Editing an antibody Fv against ribonuclease P protein

The target was the protein component of ribonuclease P from Burkholderiaceae, part of the enzyme that trims the 5′ leader from precursor tRNA.

Target sequence: MKSSRIAELLKTRPATNGCWALYLEASINQQQPELGLAIAKKLAKRAVDRNKLKRLSRELIKSPAFGSKRDCVVKLRQAIGKNTQGKLRKHEQNTLRERLMELVHAAN

The site centered on a loop that included target Ser63, Pro64 and Ala65. It was flanked by helical surface bearing Leu60, Met101 and His105, and by a second loop around Pro33. The binder was an antibody Fv, numbered here sequentially along each chain.

Starting design: VH: QVQLLQSGAELVRPGASVTLSCKASGYTFTDYQIHWVKQTPVRGLDWIGAFDPWFDAPASNQKVKGRAILTADKSSSTAYMELRSLTSEDSAVYYCTRFSTQIGMDVWGTGTTVTVSS VL: DVLMTQTPLSLPVSLGGQASISCRSSQSHLLKNSNKFREWYLQKPGQSPKLLIYKASNRASGVPDRFSGSGSGTDFTLKISRVETEDLGVYYCFQLFFFTATFGGGTKLEIK

Backbone model:
């Protein structure tokens, strides 16, 4: 997804929880719906952790339980690694997965 | 008219593979998932897996892990399920069905009978 | 894996009577709106399955209003008022999760 389209969706009203925001809008000019990811460095300082969260988001969006045919932006809202010196550990990754699953399920 | 046309009956030997087809018509193929469902008299309906032609994304039951390969050809609007390393427990009727998160499995194929025998 | 327990396995009813079929998931999921992917299917002899109920309580097109569904927690239920001969067959519950799905074991509805 082009960064300009991500910026447009970020101005709309998302579905949210403490960890994630999910933005859904109709595709422009009937183009194929796209996925955008907003994982800010200030919330996830290590590139390896940002890449893990991006892969997680792509996997969940492809699940049989996600049927949206709209452009979608997934945004991280909460800093990771509060108790682990900024590092994404397994337990926190599992929690973030669960919270995104809840949000994607509710948005359908 | 929305239809799912399934391939004909298969008679195969143990250890072989079979590929079942499901041709969709009457709707935009990439708008719906295709799900595959096994039926036997003893166990009834068993969900095997799904393929989302929009994402080119399969998902499958853990019980068929590595043996069931789900694919599709968007140009022909046809979904495929390959079952490998067949045993007599794979003898069943196999349905394809289209799925959406808004309605569920609203259109079903007529089924393909697979018989695995020596 | 998620287990789905459907009860009863066989359900004899009188014509005009009432029937109740229930399903229970082995997983206590804390996801909001678990009902979203809870469905009921009827298969008559020699036919493909047919969707009756989706989202736990919504009737599919052409399904009479004597069919009703509900769900709460790990449980969801199909009820049939005033059973008719056309209602006979095997009923299956279904639940989709994120990466897997499960049918119940089936309930054969029969006339006494």
């Amino acid at each position: 997804m082009k960064s300009s389209r991500i910026a447009e969706l970020l101005k709309t009203r998302p579905a949210t929880n403490g960890c994630w925001a999910l933005y859904l809008e109709a595709s422009i000019n009937q183009q194929q719906p796209e996925l955008g990811l907003a994982i800010a460095k200030k919330l996830a300082k290590r590139a390896v952790d940002r890449n893990k969260l991006k892969r997680l988001s792509r996997e969940l969006i492809k699940s049989p339980a996600f049927g949206s045919k709209r452009d979608c932006v997934v945004k991280l809202r909460q800093a990771i690694g509060k108790n682990t010196q900024g590092k994404l550990r397994k337990h926190e990754q599992n929690t973030l997965r669960e919270r995104l699953m809840e949000l994607v399920h509710a948005a359908n | 008219q929305v239809q799912l046309l399934q391939s004909g009956a298969e008679l195969v030997r143990p250890g072989a593979s079979v590929t079942l087809s499901c041709k969709a018509s009457g709707y935009t193929f990439t708008d719906y998932q295709i799900h595959w469902v096994k039926q036997t008299p003893v166990r009834g309906l068993d969900w095997i897996g799904a393929f989302d032609p929009w994402f080119d994304a399969p998902a499958s039951n853990q019980k068929v892990k590595g043996r069931a390969i789900l694919t599709a050809d968007k140009s022909s609007s046809t979904a495929y399920m390959e079952l490998r390393s067949l045993t007599s427990e794979d003898s069943a009727v196999y349905y394809c069905t289209r799925f959406s998160t808004q309605i569920g499995m609203d259109v079903w194929g007529t089924g393909t009978t697979v018989t695995v025998s020596s | 894996d998620v287990l789905m327990t459907q009860t009863p396995l066989s359900l004899p009813v009188s014509l005009g009577g009432q029937a109740s079929i229930s399903c229970r998931s082995s997983q206590s999921h804390l996801l909001k709106n678990s009902n979203k992917f809870r469905e009921w299917y009827l298969q008559k002899p020699g036919q493909s399955p047919k969707l009756l109920i989706y989202k736990a309580s919504n009737r599919a097109s052409g399904v009479p209003d004597r069919f009703s569904g509900s769900g709460s927690g790990t449980d969801f239920t199909l009820k049939i008022s005033r059973v008719e001969t056309e209602d006979l067959g095997v009923y299956y519950c279904f639940q989709l999760f994120f990466f897997t799905a499960t049918f119940g074991g089936g309930t054969k509805l029969e006339i006494k």

All structures and outcomes were computed, with each edit judged by its modelled interface rather than by experiment. Every variant was built on the working design, the best one so far, and compared with it.

The first variant carried light-chain p.Phe37Ile, which was predicted to impair binding severely. In the starting design, this CDR-L1 ring lay against target Ala65 and His105, spanning the central loop and the neighboring helix. With isoleucine the complex could not be modelled reliably, so there were no new contacts to interpret. Isoleucine is also hydrophobic, but it branches right next to the backbone, and that shape may have fitted poorly. Phenylalanine was kept.

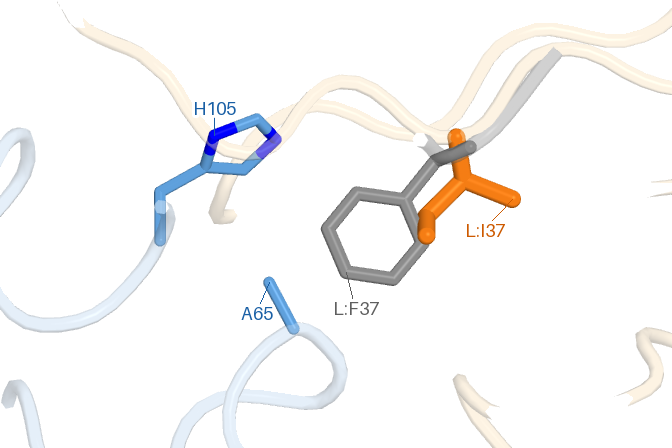
Light-chain p.Phe37Ile overlaid on the earlier pose near target Ala65 and His105, with the old side chain gray, the new one orange and target residues blue. Here and below, any dashes link polar atoms that lie close in one sampled model; the text follows the consensus of the predictions, so the two can differ.

Heavy-chain p.Gln33Trp ranked far worse and was dropped. The CDR-H1 glutamine had both hydrogen-bonded to the backbone of target Pro64 and rested against that residue. The tryptophan variant gave no dependable binding geometry. A rigid indole is unlikely to put a donor where the slender glutamine put its amide, and it may also have been too large for the space.

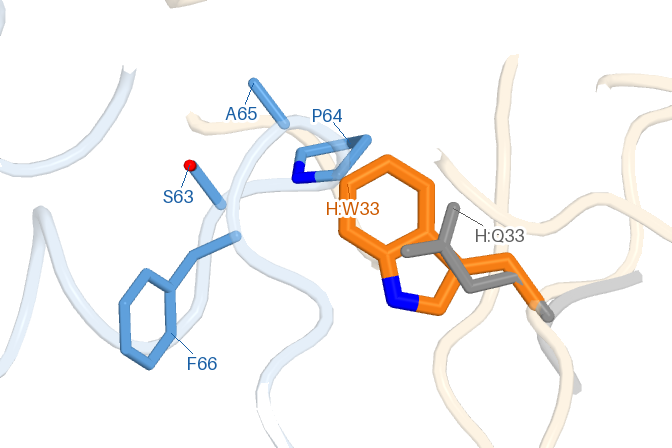
Heavy-chain p.Gln33Trp superimposed on the earlier pose, with target Ser63, Pro64, Ala65 and Phe66.

For light-chain p.Leu96Thr, the predicted effect was strongly negative. Leu96, in CDR-L3, had covered target Pro64 and Ala65, whose small nonpolar side chains suit an aliphatic partner. The variant's placement on the target was uncertain. Threonine is shorter and carries a hydroxyl, so it probably made a poorer cover for this patch. The leucine stayed.

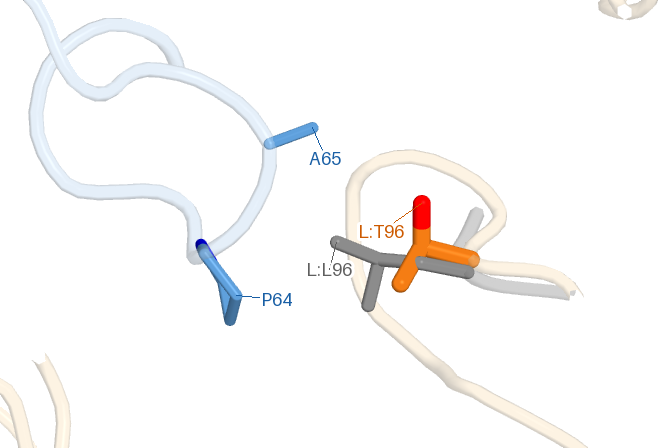
Light-chain p.Leu96Thr laid over the earlier pose beside target Pro64 and Ala65.

Light-chain p.Phe98Met ranked about the same as the working design and was not adopted. The CDR-L3 phenylalanine had nestled among target Leu60, Ser63, Ala65, Met101 and Val104. Methionine kept these partners except Ala65, and it reached His105. Nearby, light-chain Phe99 picked up target Glu59, while light-chain Lys36 lost its hydrogen bond to the His105 backbone. A flexible nonpolar side chain apparently filled this largely hydrophobic surface about as well as a ring.

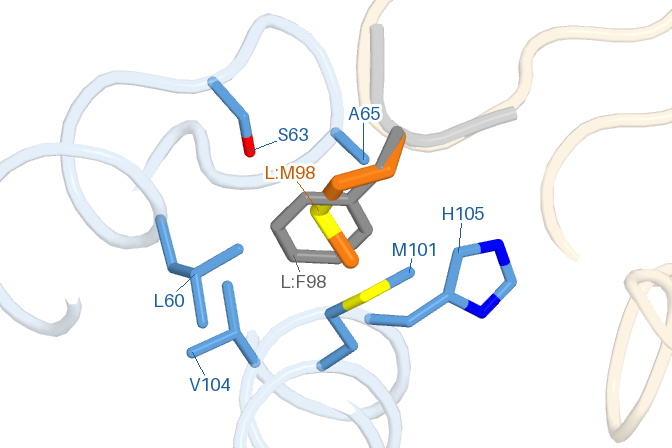
Light-chain p.Phe98Met among target Leu60, Ser63, Ala65, Met101, Val104 and His105.

With heavy-chain p.Phe99Ile, predicted affinity fell sharply, and the edit was discarded. This CDR-H3 phenylalanine had only grazed target Pro64, yet no credible pose emerged once it was replaced. So slight a contact did not explain the result. The ring may have supported the CDR-H3 loop or the pairing of the two antibody chains.

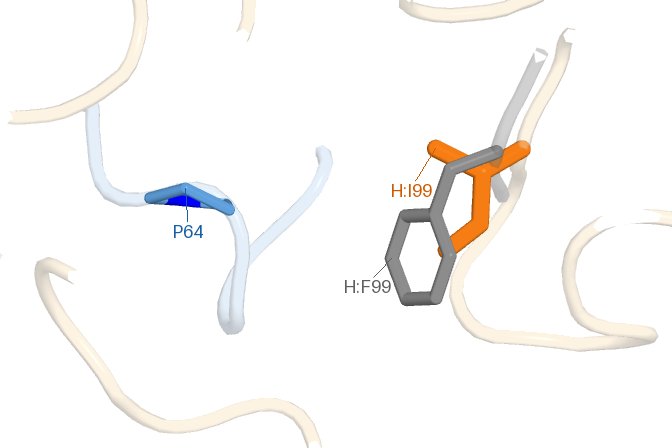
Heavy-chain p.Phe99Ile next to target Pro64.

Heavy-chain p.Trp54Ala was strongly favored by the calculation. The CDR-H2 tryptophan had leaned on target Gln32 and Pro33. Alanine still met Pro33, and its backbone formed a hydrogen bond to Gln32. The adjacent heavy-chain Phe55 also came against Pro33, and light-chain Phe99 reached target Glu59. Removing the indole plausibly let CDR-H2 settle more comfortably on the target, a reminder that a large side chain can make contacts and still be in the way. This variant became the working design.

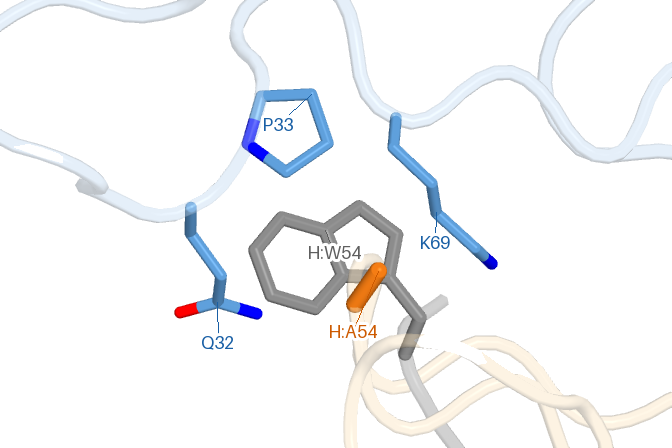
Heavy-chain p.Trp54Ala with target Gln32, Pro33 and Lys69.

On that background, light-chain p.Phe37Trp ranked worse. Tryptophan retained phenylalanine's contacts with target Ala65 and His105 and extended to Asn108. Elsewhere, heavy-chain Phe55 gained target Phe66, and the light-chain Phe98 backbone bonded to target Ser63. However, the backbone hydrogen bonds from heavy-chain Ala54 to target Gln32 and from light-chain Asn33 to target His105 disappeared. The larger ring seemed to shift the whole fit at a net cost, and it was not carried forward.

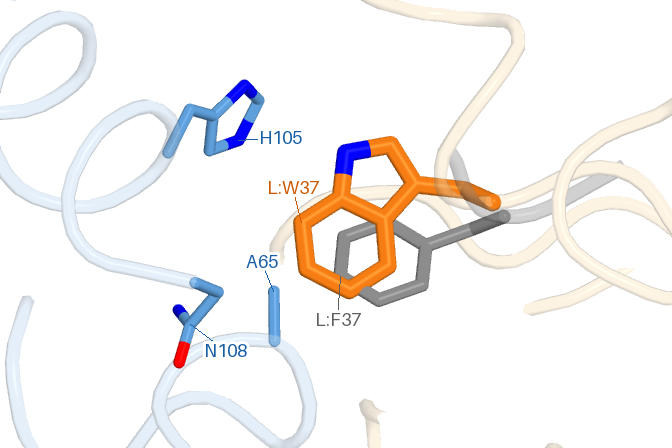
Light-chain p.Phe37Trp beside target Ala65, His105 and Asn108.

Heavy-chain p.Gln33Ile was heavily disfavored by the calculation. Isoleucine has no side-chain donor to replace glutamine's hydrogen bond to the target Pro64 backbone, and the variant could not be placed with confidence. Taken with the tryptophan result, this suggested that hydrophobic bulk was no substitute for a well-positioned amide. Gln33 remained.

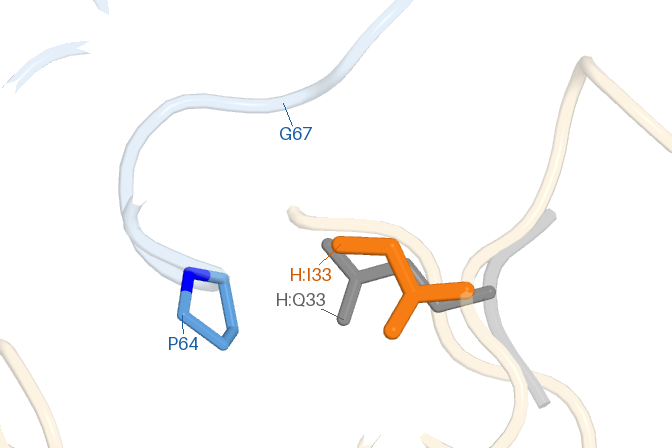
Heavy-chain p.Gln33Ile with target Pro64 and Gly67.

Heavy-chain p.Phe55Trp was predicted to improve binding greatly. In the working design, this CDR-H2 phenylalanine had packed against target Pro33. Tryptophan spread across Pro33, Glu34, Leu35, Ile61 and Lys62, and it hydrogen-bonded to the backbone of Ser68. An indole offers both a broad nonpolar face and an NH donor, which probably suited a pocket with hydrophobic walls and an available backbone carbonyl. The bond from heavy-chain Ala54 to target Gln32 was lost, so it was evidently dispensable here. The edit joined p.Trp54Ala in the working design.

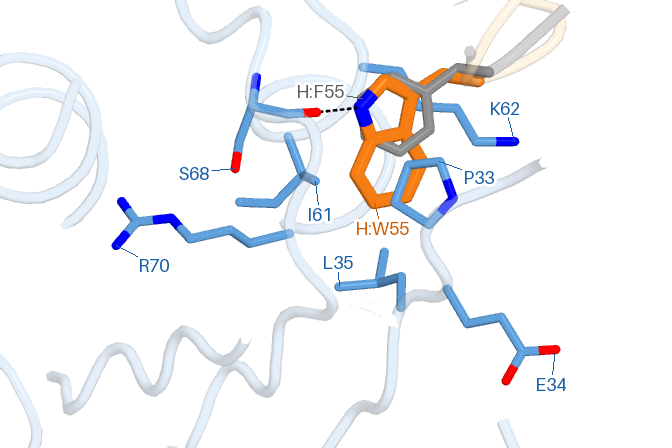
Heavy-chain p.Phe55Trp surrounded by target Pro33, Glu34, Leu35, Ile61, Lys62, Ser68 and Arg70.

The predicted effect of heavy-chain p.Tyr32Leu was essentially neutral. Tyrosine and leucine at this CDR-H1 position each just brushed target Lys69, although the variant lost the contact between light-chain Leu31 and target Glu102. Neither the aromatic ring nor that distant contact appeared to matter much. With nothing gained, the tyrosine was retained.

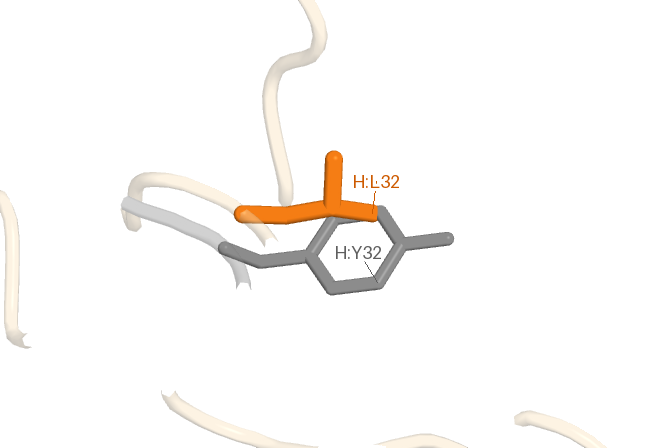
Heavy-chain p.Tyr32Leu, with no target residue near enough to be drawn.

Predicted affinity dropped steeply with heavy-chain p.Ala50Leu. The CDR-H2 alanine had sat just at the edge of target Pro64, and leucine packed directly on it. In exchange, heavy-chain Gln33 stopped packing on Pro64, heavy-chain Asp52 lost its salt bridge to target Lys69, and light-chain Leu31 left target Glu102. The extra volume likely crowded an already well-fitted region, so alanine was kept.

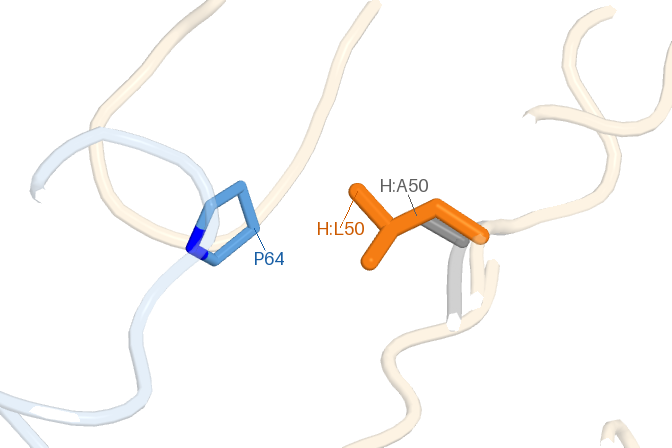
Heavy-chain p.Ala50Leu against target Pro64.

Light-chain p.Phe37Asn left predicted affinity about level. Where phenylalanine had packed on target Ala65 and His105, asparagine only skimmed Ala65, and light-chain Phe98 also lost its contact with Ala65. Heavy-chain Thr101 gained packing on that alanine, however, and light-chain Lys36 bonded to the backbone of target Ala106. These adjustments may have compensated for the missing ring. The working design did not change.

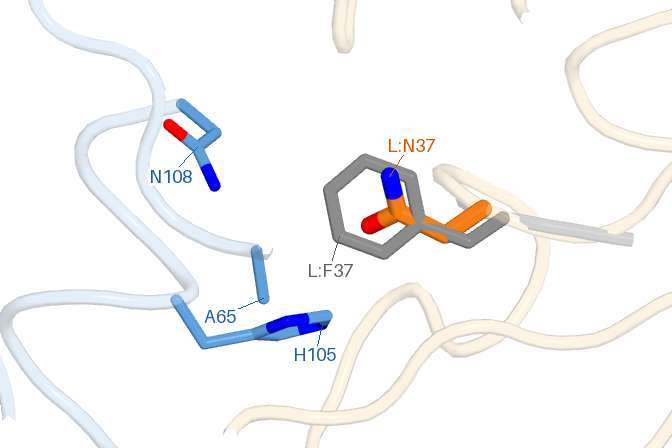
Light-chain p.Phe37Asn near target Ala65, His105 and Asn108.

Heavy-chain p.Thr30Val was neither favored nor disfavored by the calculation. By this stage the CDR-H1 threonine made only glancing contact with target Gln31 and Lys69, and valine kept just the light touch on Gln31. The two side chains are similar in shape, and the hydroxyl seemed to contribute little at this rim position. Threonine was left in place.

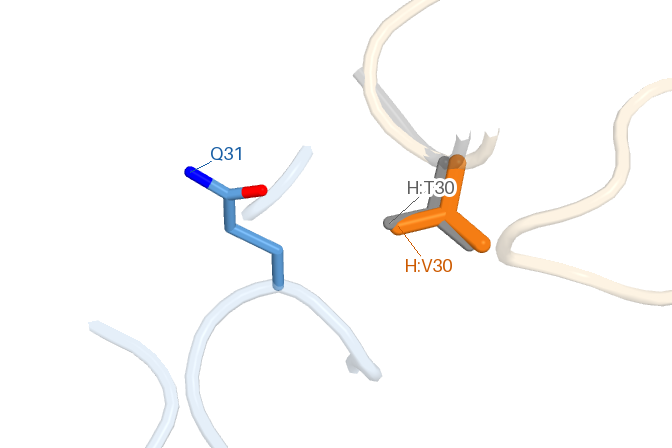
Heavy-chain p.Thr30Val beside target Gln31.

Light-chain p.Phe37Met ranked on a par with the working design and was set aside. Methionine gave up the ring's packing on target Ala65 and His105 for faint contacts with Ala65 and Asn108, while heavy-chain Lys74 gained a hydrogen bond to target Gln32. As with asparagine, an aromatic side chain proved unnecessary in this background. The earlier penalties could have reflected isoleucine's branching and tryptophan's size, but those edits were made on different working designs, which may also have mattered.

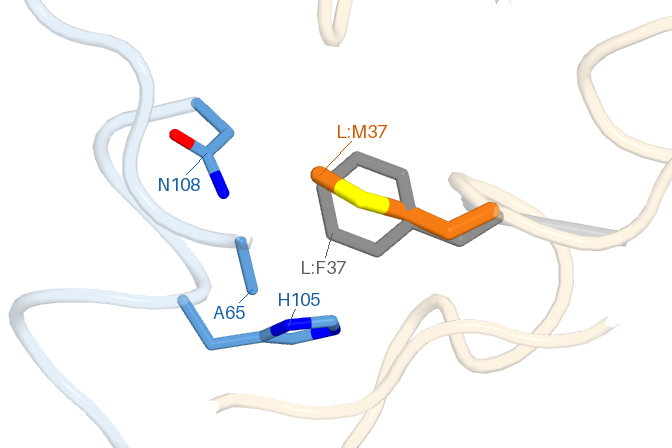
Light-chain p.Phe37Met with target Ala65, His105 and Asn108.

Heavy-chain p.Ala50Ile was predicted to impair binding substantially and was not kept. Like leucine, isoleucine turned alanine's marginal contact with target Pro64 into direct packing. Heavy-chain Ala54 gained target Lys69, but light-chain Leu96 lost target Ala65 and light-chain Leu31 lost target Glu102. The two larger residues disturbed partly different contacts with a similar result, which pointed to excess volume beside Pro64 as the shared problem.

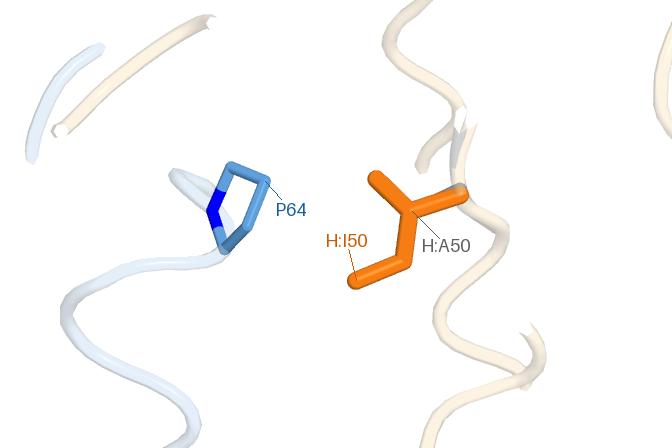
Heavy-chain p.Ala50Ile next to target Pro64.

Heavy-chain p.Trp55Lys ranked much worse, and tryptophan stayed. Lysine hydrogen-bonded to the backbone of target Ile61, Phe66 and Gly67 and packed on Phe66, but it surrendered the indole's broad packing and its bond to Ser68. Heavy-chain Asp31 took over the salt bridge to target Lys69 from heavy-chain Asp52, which bonded to Ser68 instead. Heavy-chain Thr101 gained target Ala65, while light-chain Phe98 lost it and light-chain Lys36 stopped packing on target His105. The new polar contacts probably could not repay the loss of nonpolar burial and the cost of stripping water from a charged group.

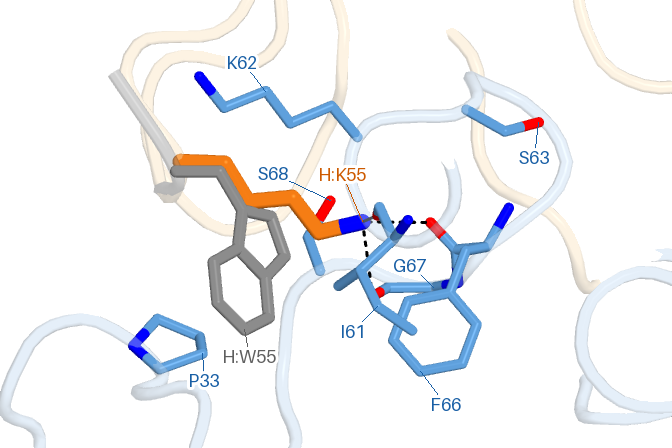
Heavy-chain p.Trp55Lys among target Pro33, Ile61, Lys62, Ser63, Phe66, Gly67 and Ser68.

The best design overall carried heavy-chain p.Trp54Ala + p.Phe55Trp, with the light chain unchanged. It ranked far better than the starting design, and its interface was predicted with confidence.

Final design: VH: QVQLLQSGAELVRPGASVTLSCKASGYTFTDYQIHWVKQTPVRGLDWIGAFDPAWDAPASNQKVKGRAILTADKSSSTAYMELRSLTSEDSAVYYCTRFSTQIGMDVWGTGTTVTVSS VL: DVLMTQTPLSLPVSLGGQASISCRSSQSHLLKNSNKFREWYLQKPGQSPKLLIYKASNRASGVPDRFSGSGSGTDFTLKISRVETEDLGVYYCFQLFFFTATFGGGTKLEIK

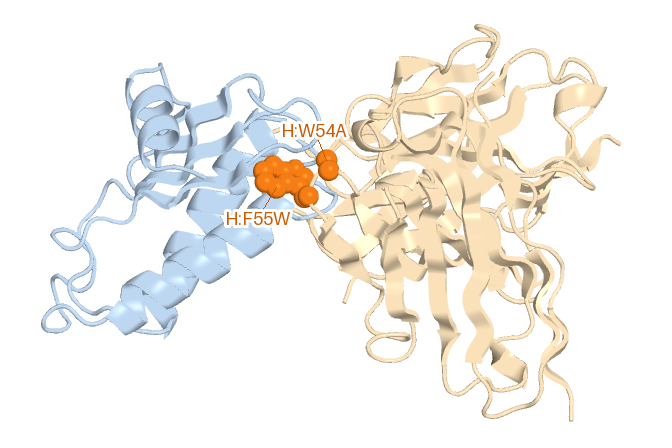
The whole final complex, with the target pale blue, the binder pale orange and the side chains of heavy-chain p.Trp54Ala + p.Phe55Trp as orange spheres.

Against this target, the predictions favored a close fit around Pro64 and Ala65: a hydrogen-bonding glutamine at heavy-chain 33, a small alanine at heavy-chain 50, a nonpolar leucine at light-chain 96 and a phenylalanine at heavy-chain 99. In CDR-H2 they favored a small residue at position 54 beside a tryptophan at 55, which filled the pocket lined by target Pro33, Leu35 and Ile61 and bonded to the Ser68 backbone. The surface around target Leu60, Met101 and Val104 suited a sizeable hydrophobic residue at light-chain 98, either phenylalanine or methionine. Heavy-chain 30 and 32 tolerated the changes tried, and light-chain 37 accepted asparagine or methionine in the improved design.

The calculations argued against added bulk at heavy-chain 50, tryptophan at heavy-chain 54, lysine at heavy-chain 55, and isoleucine or tryptophan at light-chain 37. They also disfavored trading heavy-chain Gln33 for a hydrophobic residue, heavy-chain Phe99 for isoleucine or light-chain Leu96 for threonine. Overall, they favored large side chains where the target had room for them and a snug, undisturbed fit around its central proline.